A glutamate juts from a short helix on a glutaredoxin family protein from Mesobacillus zeae, placing a negative charge beside a patch of hydrophobic side chains. That helix and its neighboring loops formed the site for a nanobody design.

The target sequence: MRLMGREVIVYTMEHCKFCEEEKEWLKSRGIPYEERNIVDNPSYLHDLEKRGVYGTPFTLIREDAGEEKAIKGFNQDVLEEYLGGMAKR

The starting nanobody: QVQLQESGGGLVQAGGSLRLSCAASGSISRLFYMGWYRQAPGKLRELVAAINRGGDVYYADSVKGRFTISRDNAKNTVYLQMNSLKAEDTAVYYCNARKLGPSSFDEYWGQGTQVTVSS

In silico complex, binder last:
Amino acid sequence: MRLMGREVIVYTMEHCKFCEEEKEWLKSRGIPYEERNIVDNPSYLHDLEKRGVYGTPFTLIREDAGEEKAIKGFNQDVLEEYLGGMAKR
Amino acid sequence: QVQLQESGGGLVQAGGSLRLSCAASGSISRLFYMGWYRQAPGKLRELVAAINRGGDVYYADSVKGRFTISRDNAKNTVYLQMNSLKAEDTAVYYCNARKLGPSSFDEYWGQGTQVTVSS
């Protein structure tokens, strides 16, 4: 799902407090995102493995021009930097 | 701690079959993923097949239609049925398991079992 030419993907897992906090942060700001729960699909875990990532949440922000940002953990400062312009009005 | 016990490797002629087993023991209640990786000499370790607790599976393209992963939840054991084996399947096969933590997942490996496919 894209907003303002950006696609936001959040990799999550069950029983992940910071995953829930990040989803609430995104929802509260009106930022659409795709959730990929690594427990539900082995290929989602494989996506993280290919990147050397061993924790959740893990957020990918993809631009239409092919630029990609990767964020490990629920880092509000970094999320605000990259997504602050997408806040709901 | 999670311990993984592999068995079933060996020497087999091309076109033959083998069945690998991996039994998990220890603190296994939060395991959510088990899978098989392989590493041939001079190559990087690659994911071959994986299964989650719900029975969803993944296969590498190179093994689709020939290999089947399955799980016996009562025994906490996963199996890899390998049919129509080829020389390029020769490798050390490793069992892998992932366990849920609060915001991370731990990774566990078996010792590996050799599979050798002779032409």

All structures and outcomes here were computed, and none was measured. Numbering runs sequentially along each chain rather than by an antibody scheme, and every change was made to the binder.

The glutamate is the target's E49, on a helix with P42, S43, L45 and H46. At the start, the binder's Y37 and R98 held it by a hydrogen bond and a salt bridge. CDR1 and CDR2 lay around the helix and the target's I38 and V39, while CDR3 reached toward the target's M13 and Y54.

## Trial 1: positions 56 and 98

D56N with R98K was a predicted gain for binding. In CDR2, the aspartate had hovered near the target's D40, and the neutral asparagine hydrogen-bonded to that residue's backbone. In CDR3, lysine kept the salt bridge to the target's E49 and also lay against its side chain. Removing an acid near another acid may have helped, though neither change was tested alone. The pair became the running best.

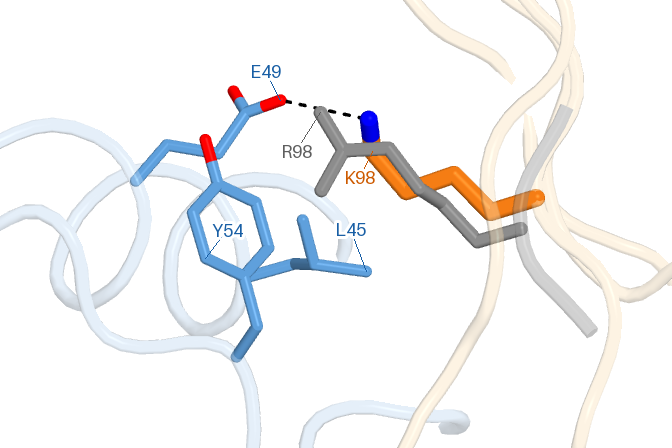
R98K near the target's L45, E49 and Y54, with the old side chain gray, the new one orange and target residues blue. These views use one predicted model apiece and draw its polar contacts as dashes; some don't hold up in repeat predictions, and the text doesn't count them.

## Trial 2: positions 58 and 101

Y58F with G101P was expected to weaken binding. The ring at 58 still rested on the target's S43 and H46, and position 101 still only brushed its M13. However, the binder's F105 lost a backbone hydrogen bond to the target's Y54, perhaps because proline constrained CDR3. Both changes were dropped.

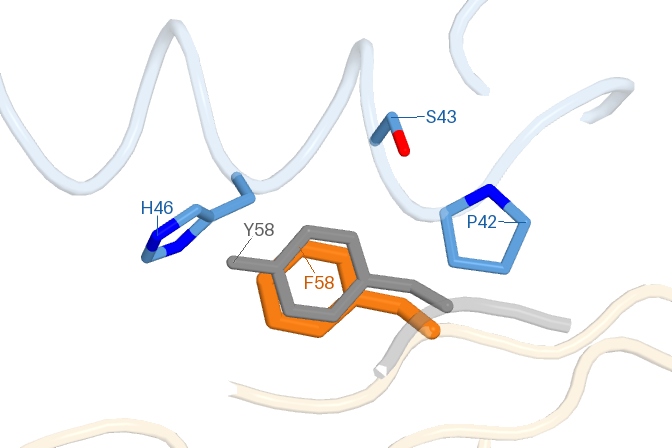
Y58F beside the target's P42, S43 and H46.

## Trial 3: positions 56 and 104

The short version for N56Q with S104V: likely no change in binding. Glutamine gave up the hydrogen bond to the target's D40, suggesting that bond mattered little. Valine, like serine, only skimmed the target's M13, Y54 and G55. Neither was kept.

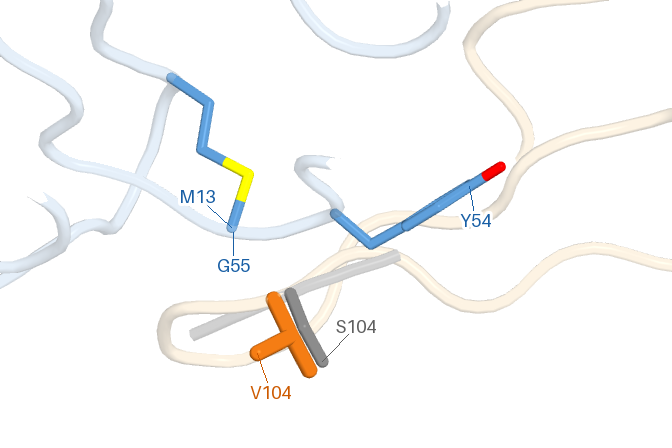
S104V near the target's M13, Y54 and G55.

## Trial 4: positions 32 and 52

Adding F32L and N52D made predicted binding much weaker, and the complex could not be modelled reliably. The binder's F32 had covered the target's V39 and L45, while its N52 had hydrogen-bonded to the backbone of V39 and D40. Aspartate lacks asparagine's donor group and would bring negative charge toward D40, a plausible but unproven cause. The pair was discarded.

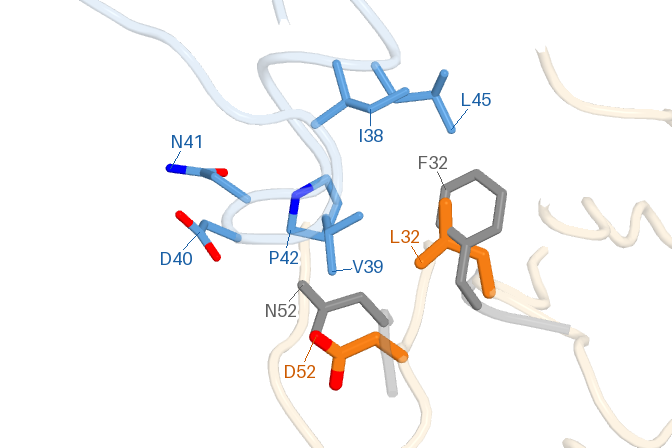
N52D and F32L, with the target's I38 through P42 and L45.

## Trial 5: positions 32, 51 and 56

Following F32I, I51T and N56R, the modelled complex showed essentially unchanged binding. Isoleucine kept phenylalanine's contacts with the target's V39 and L45, and position 51 stayed peripheral. Arginine traded the bond to the target's D40 for contact with N41 and P42. Elsewhere, CDR3 gained contacts while the binder's Y58 lost its hold on the helix, which may have evened out. The running best stood.

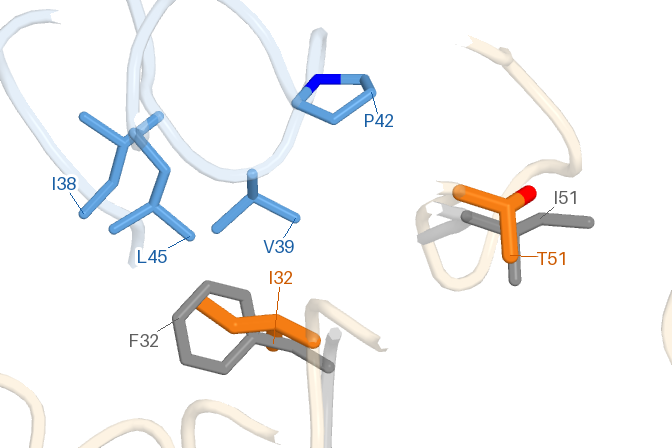
F32I and I51T near the target's I38, V39, P42 and L45.

## Trial 6: positions 33, 56 and 105

Y33K, N56L and F105M were a large predicted loss for binding, leaving no trustworthy model of the complex. The binder's Y33 had rested on the target's P42 and L45, and its F105 on I38, L45 and Y54. Removing both rings and bringing a charge to that hydrophobic surface was probably costly. All were rejected.

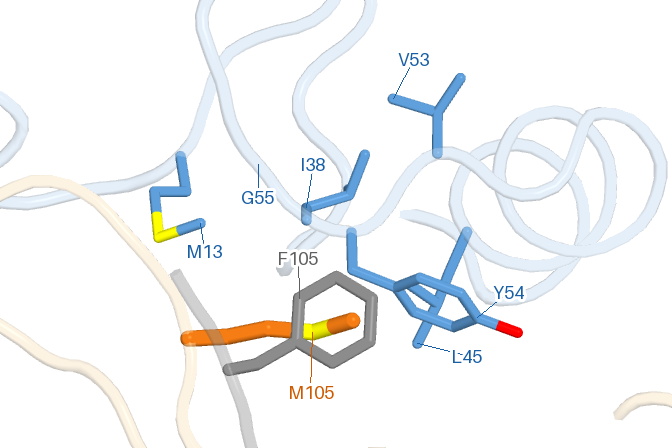
F105M, with the target's I38, L45 and Y54.

## Trial 7: positions 32 and 105

F32E with F105W was expected to weaken binding. Tryptophan reached more of the target, including L48 and V53, but lost the backbone bond to Y54. Glutamate let go of the target's L45 and left a charge against V39, a poor chemical match. Despite the broader contact, the pair was set aside.

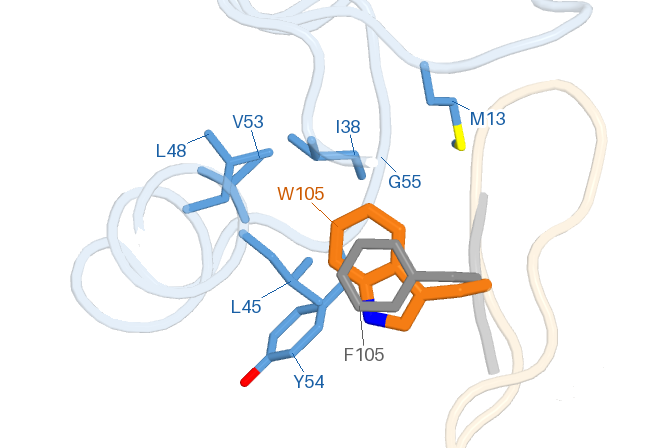
F105W among the target's I38, L45, L48, V53 and Y54.

## Trial 8: positions 28, 57 and 103

The short version for I28P, V57T and S103G: likely better binding. Position 28 had no consistent target contact before or after, and 57 only grazed the target's P42. The visible difference came in CDR3, where serine had sat loosely and glycine formed backbone hydrogen bonds with the target's H15 and T56. Lacking a side chain, it probably let the two backbones approach. All three changes joined the running best.

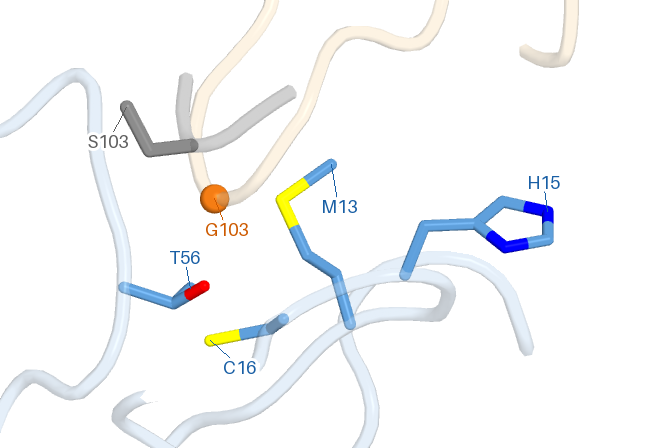
S103G beside the target's H15, C16 and T56.

## Trial 9: positions 98 and 105

Adding K98A and F105Y made predicted binding much weaker. Alanine erased the salt bridge to the target's E49 and nearly all contact with L45. Tyrosine gained hydrogen bonds to the backbone of the target's V53 and Y54, but the binder's G103 lost its bond to H15. Leaving E49 without a positive partner seemed the likeliest cost, and neither change stayed.

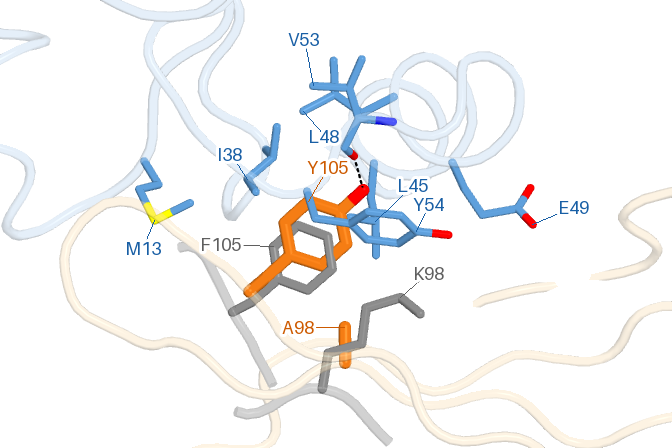
F105Y and K98A around the target's L45, E49, V53 and Y54.

## Trial 10: positions 58, 103 and 105

Following Y58R, G103N and F105W, the modelled complex showed impaired binding. Arginine hydrogen-bonded to the target's S43, where tyrosine had bonded to H46. Asparagine touched the target's F18 but lost the backbone bond to H15. Tryptophan again spread more widely without a predicted payoff for the design, and the set was dropped.

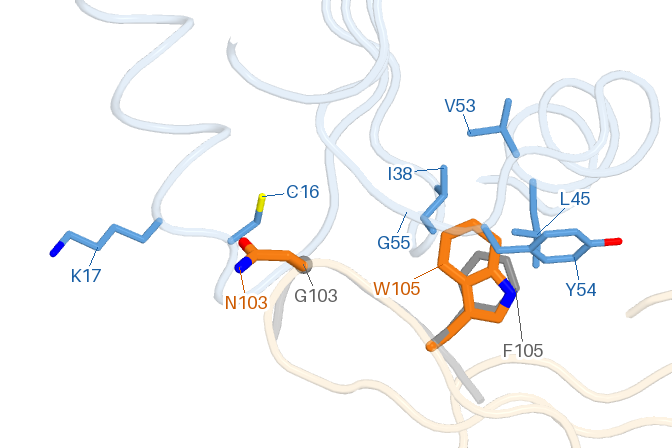
F105W and G103N, with the target's C16, K17, I38, L45 and Y54.

## Trial 11: positions 50, 53, 102 and 105

A50M, R53T, P102G and F105I were a predicted gain for binding. Alanine had scarcely reached the helix, whereas methionine lay across the target's P42, L45 and H46. Glycine at 102 made a backbone hydrogen bond to the target's H15, which proline had only brushed. Isoleucine gave up the target's L45 but kept I38 and Y54, bonding to the latter's backbone. Position 53 stayed out of steady contact.

Better helix coverage and a more pliable CDR3 could both have contributed. The four changes entered the running best together.

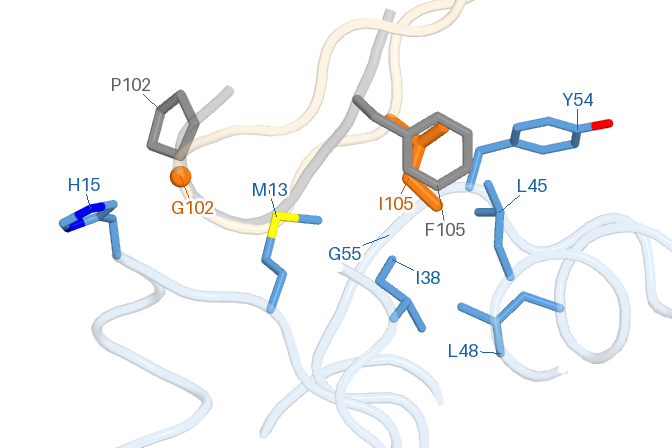
F105I and P102G near the target's H15, I38, L45 and Y54.

## Trial 12: positions 101 and 103

G101R with G103Y was expected to weaken binding greatly. Arginine added no real contact. Tyrosine reached the target's F18 and kept the backbone bond to T56, but the binder's G102 lost its bond to H15. Two bulky replacements for glycine may have distorted the loop, and both were discarded.

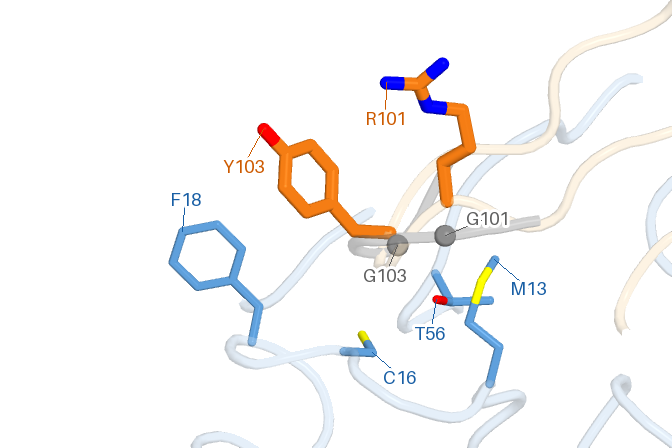
G103Y and G101R near the target's M13, C16, F18 and T56.

## Trial 13: positions 33, 58 and 103

The short version for Y33H, Y58S and G103M: likely much worse binding. Histidine kept tyrosine's hydrogen bond to the backbone of the target's I38 but lost the one to V39. Serine replaced the ring's contact with the target's H46 with a hydrogen bond. Methionine touched the target's K17 and lost the T56 bond. The binder's M50 also slipped off L45 and H46, suggesting a widely loosened interface. None was kept.

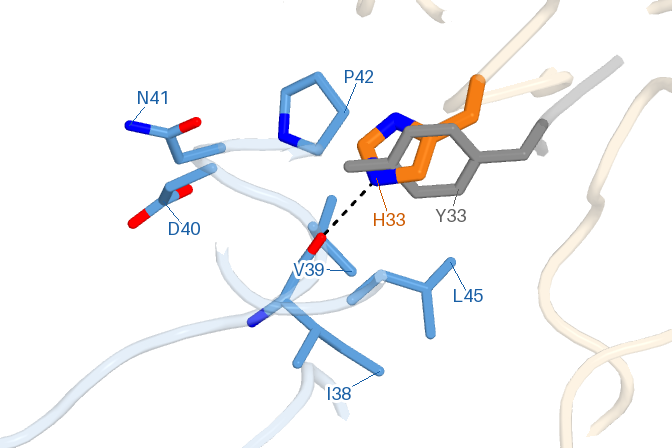
Y33H beside the target's I38, V39, P42 and L45.

## Trial 14: positions 33 and 103

Adding Y33T and G103D made predicted binding weaker. Threonine touched only the target's L45, apparently too short to reach the I38 and V39 backbone. Aspartate met the target's F18 and kept the T56 bond, while the binder's L100 lost I38 and V39. The running best stood.

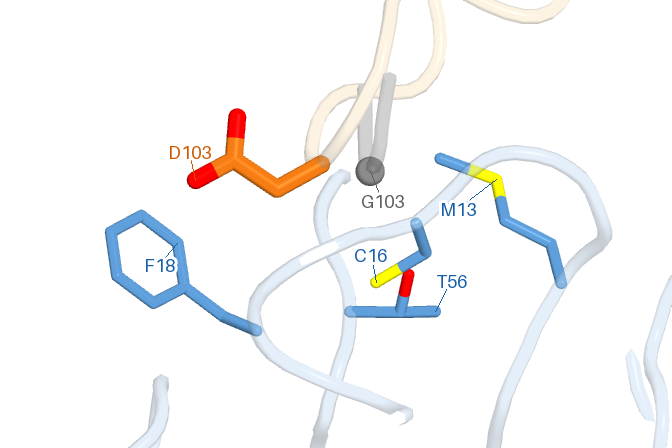
G103D near the target's C16, F18 and T56.

## Trial 15: positions 32 and 103

Following F32D and G103F, the modelled complex showed impaired binding. Aspartate lost contact with the target's V39. Phenylalanine kept the T56 bond but gained nothing, and the binder's G102 again parted from the target's H15. Both changes were rejected.

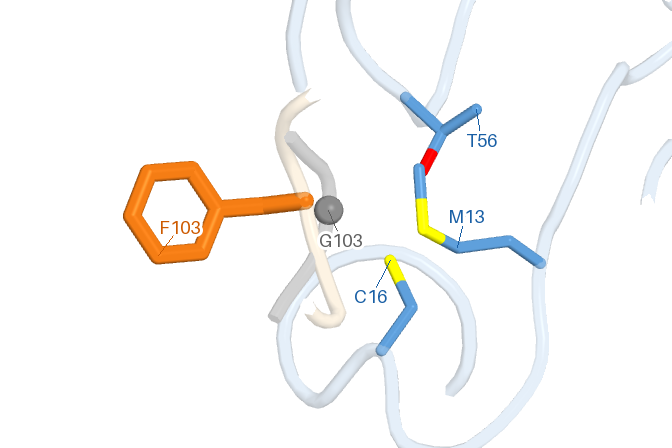
G103F near the target's M13, C16 and T56.

## Trial 16: positions 33, 58, 100 and 107

Y33V, Y58D, L100K and E107F were a large predicted loss for binding. Valine retained only the target's L45, and aspartate lost H46. Lysine largely left the hydrophobic M13, I38 and V39 that leucine had covered. Phenylalanine removed a like charge near the target's E49, but any benefit appeared to be swamped. The set was dropped.

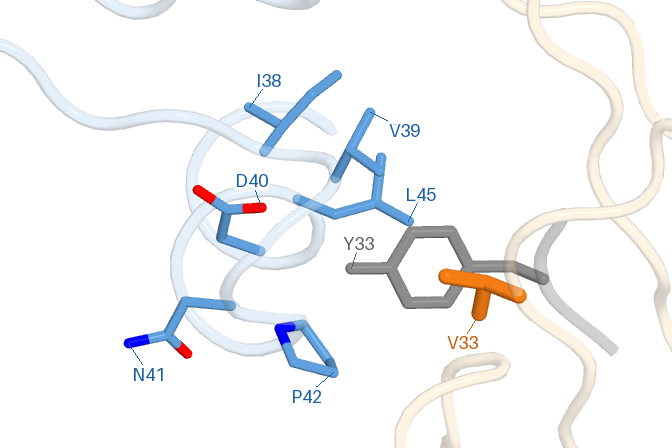
Y33V beside the target's I38, V39, P42 and L45.

## Trial 17: positions 102 and 107

G102S with E107V was expected to leave binding about as it was. Serine lost the backbone bond to the target's H15, so that bond alone may not explain the earlier declines. Valine kept contact with the target's Y54 and removed the charge near E49. The effects could have been small or offsetting, and neither change was adopted.

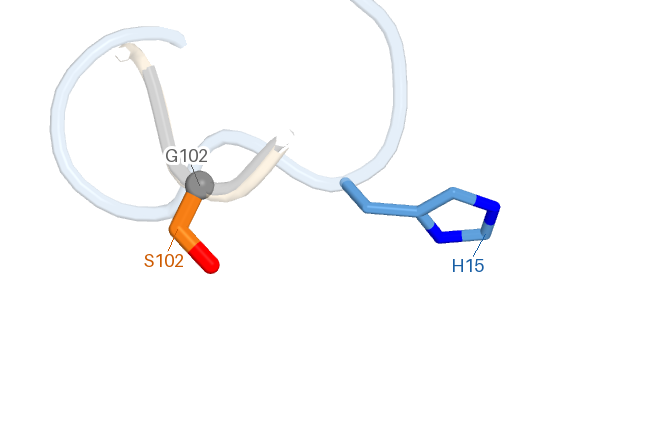
G102S beside the target's H15.

## Trial 18: positions 32 and 107

The short version for F32T with E107I: likely no change in binding. Threonine still touched the target's V39, and isoleucine its Y54, although the binder's K98 lost contact with L45. Removing the acid near E49 again brought no net predicted gain, and the running best stood.

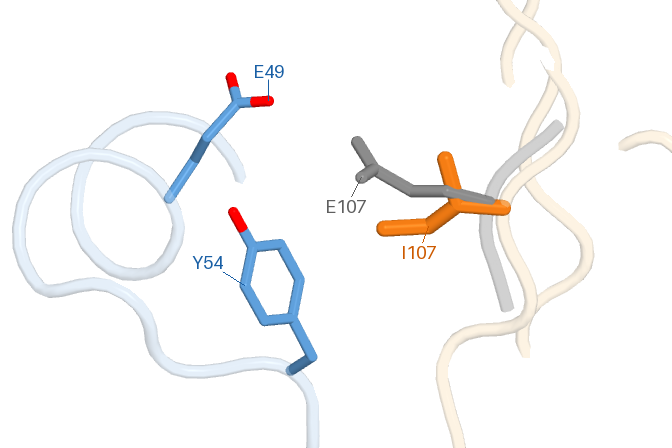
E107I near the target's E49 and Y54.

## What the target wants

The best design came from trial 11 and was predicted to bind far better than the start, with a confidently modelled interface. It carried I28P, A50M, R53T, D56N, V57T, R98K, P102G, S103G and F105I.

The final sequence: QVQLQESGGGLVQAGGSLRLSCAASGSPSRLFYMGWYRQAPGKLRELVAMINTGGNTYYADSVKGRFTISRDNAKNTVYLQMNSLKAEDTAVYYCNAKKLGGGSIDEYWGQGTQVTVSS

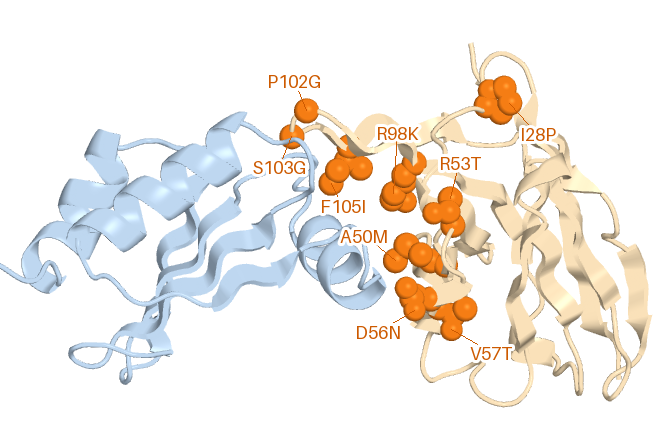
The final complex, with the target pale blue, the binder pale orange and side chains that differ from the start as orange spheres.

Because changes came in groups, the lessons are inferences. The predictions favor a binder that meets the target's E49 with a positive charge at 98, supported by Y37. They favor covering the helix with Y33, M50 and Y58, and hydrogen-bonding to the target's I38 and V39 backbone through Y33 and N52. In CDR3, they favor hydrophobic side chains at 100 and 105, with isoleucine sufficient at 105, and glycine at 103 against the target's T56.

The binder's positions 56 and 107 looked tolerant, and 32 accepted isoleucine or threonine. The predictions argue against acids at 32 or 52, lysine at 100, tryptophan or tyrosine at 105, and replacing Y33, Y58 or the glycines at 101 and 103. Across these models, close backbone fit appeared to matter more than extra side-chain bulk in CDR3.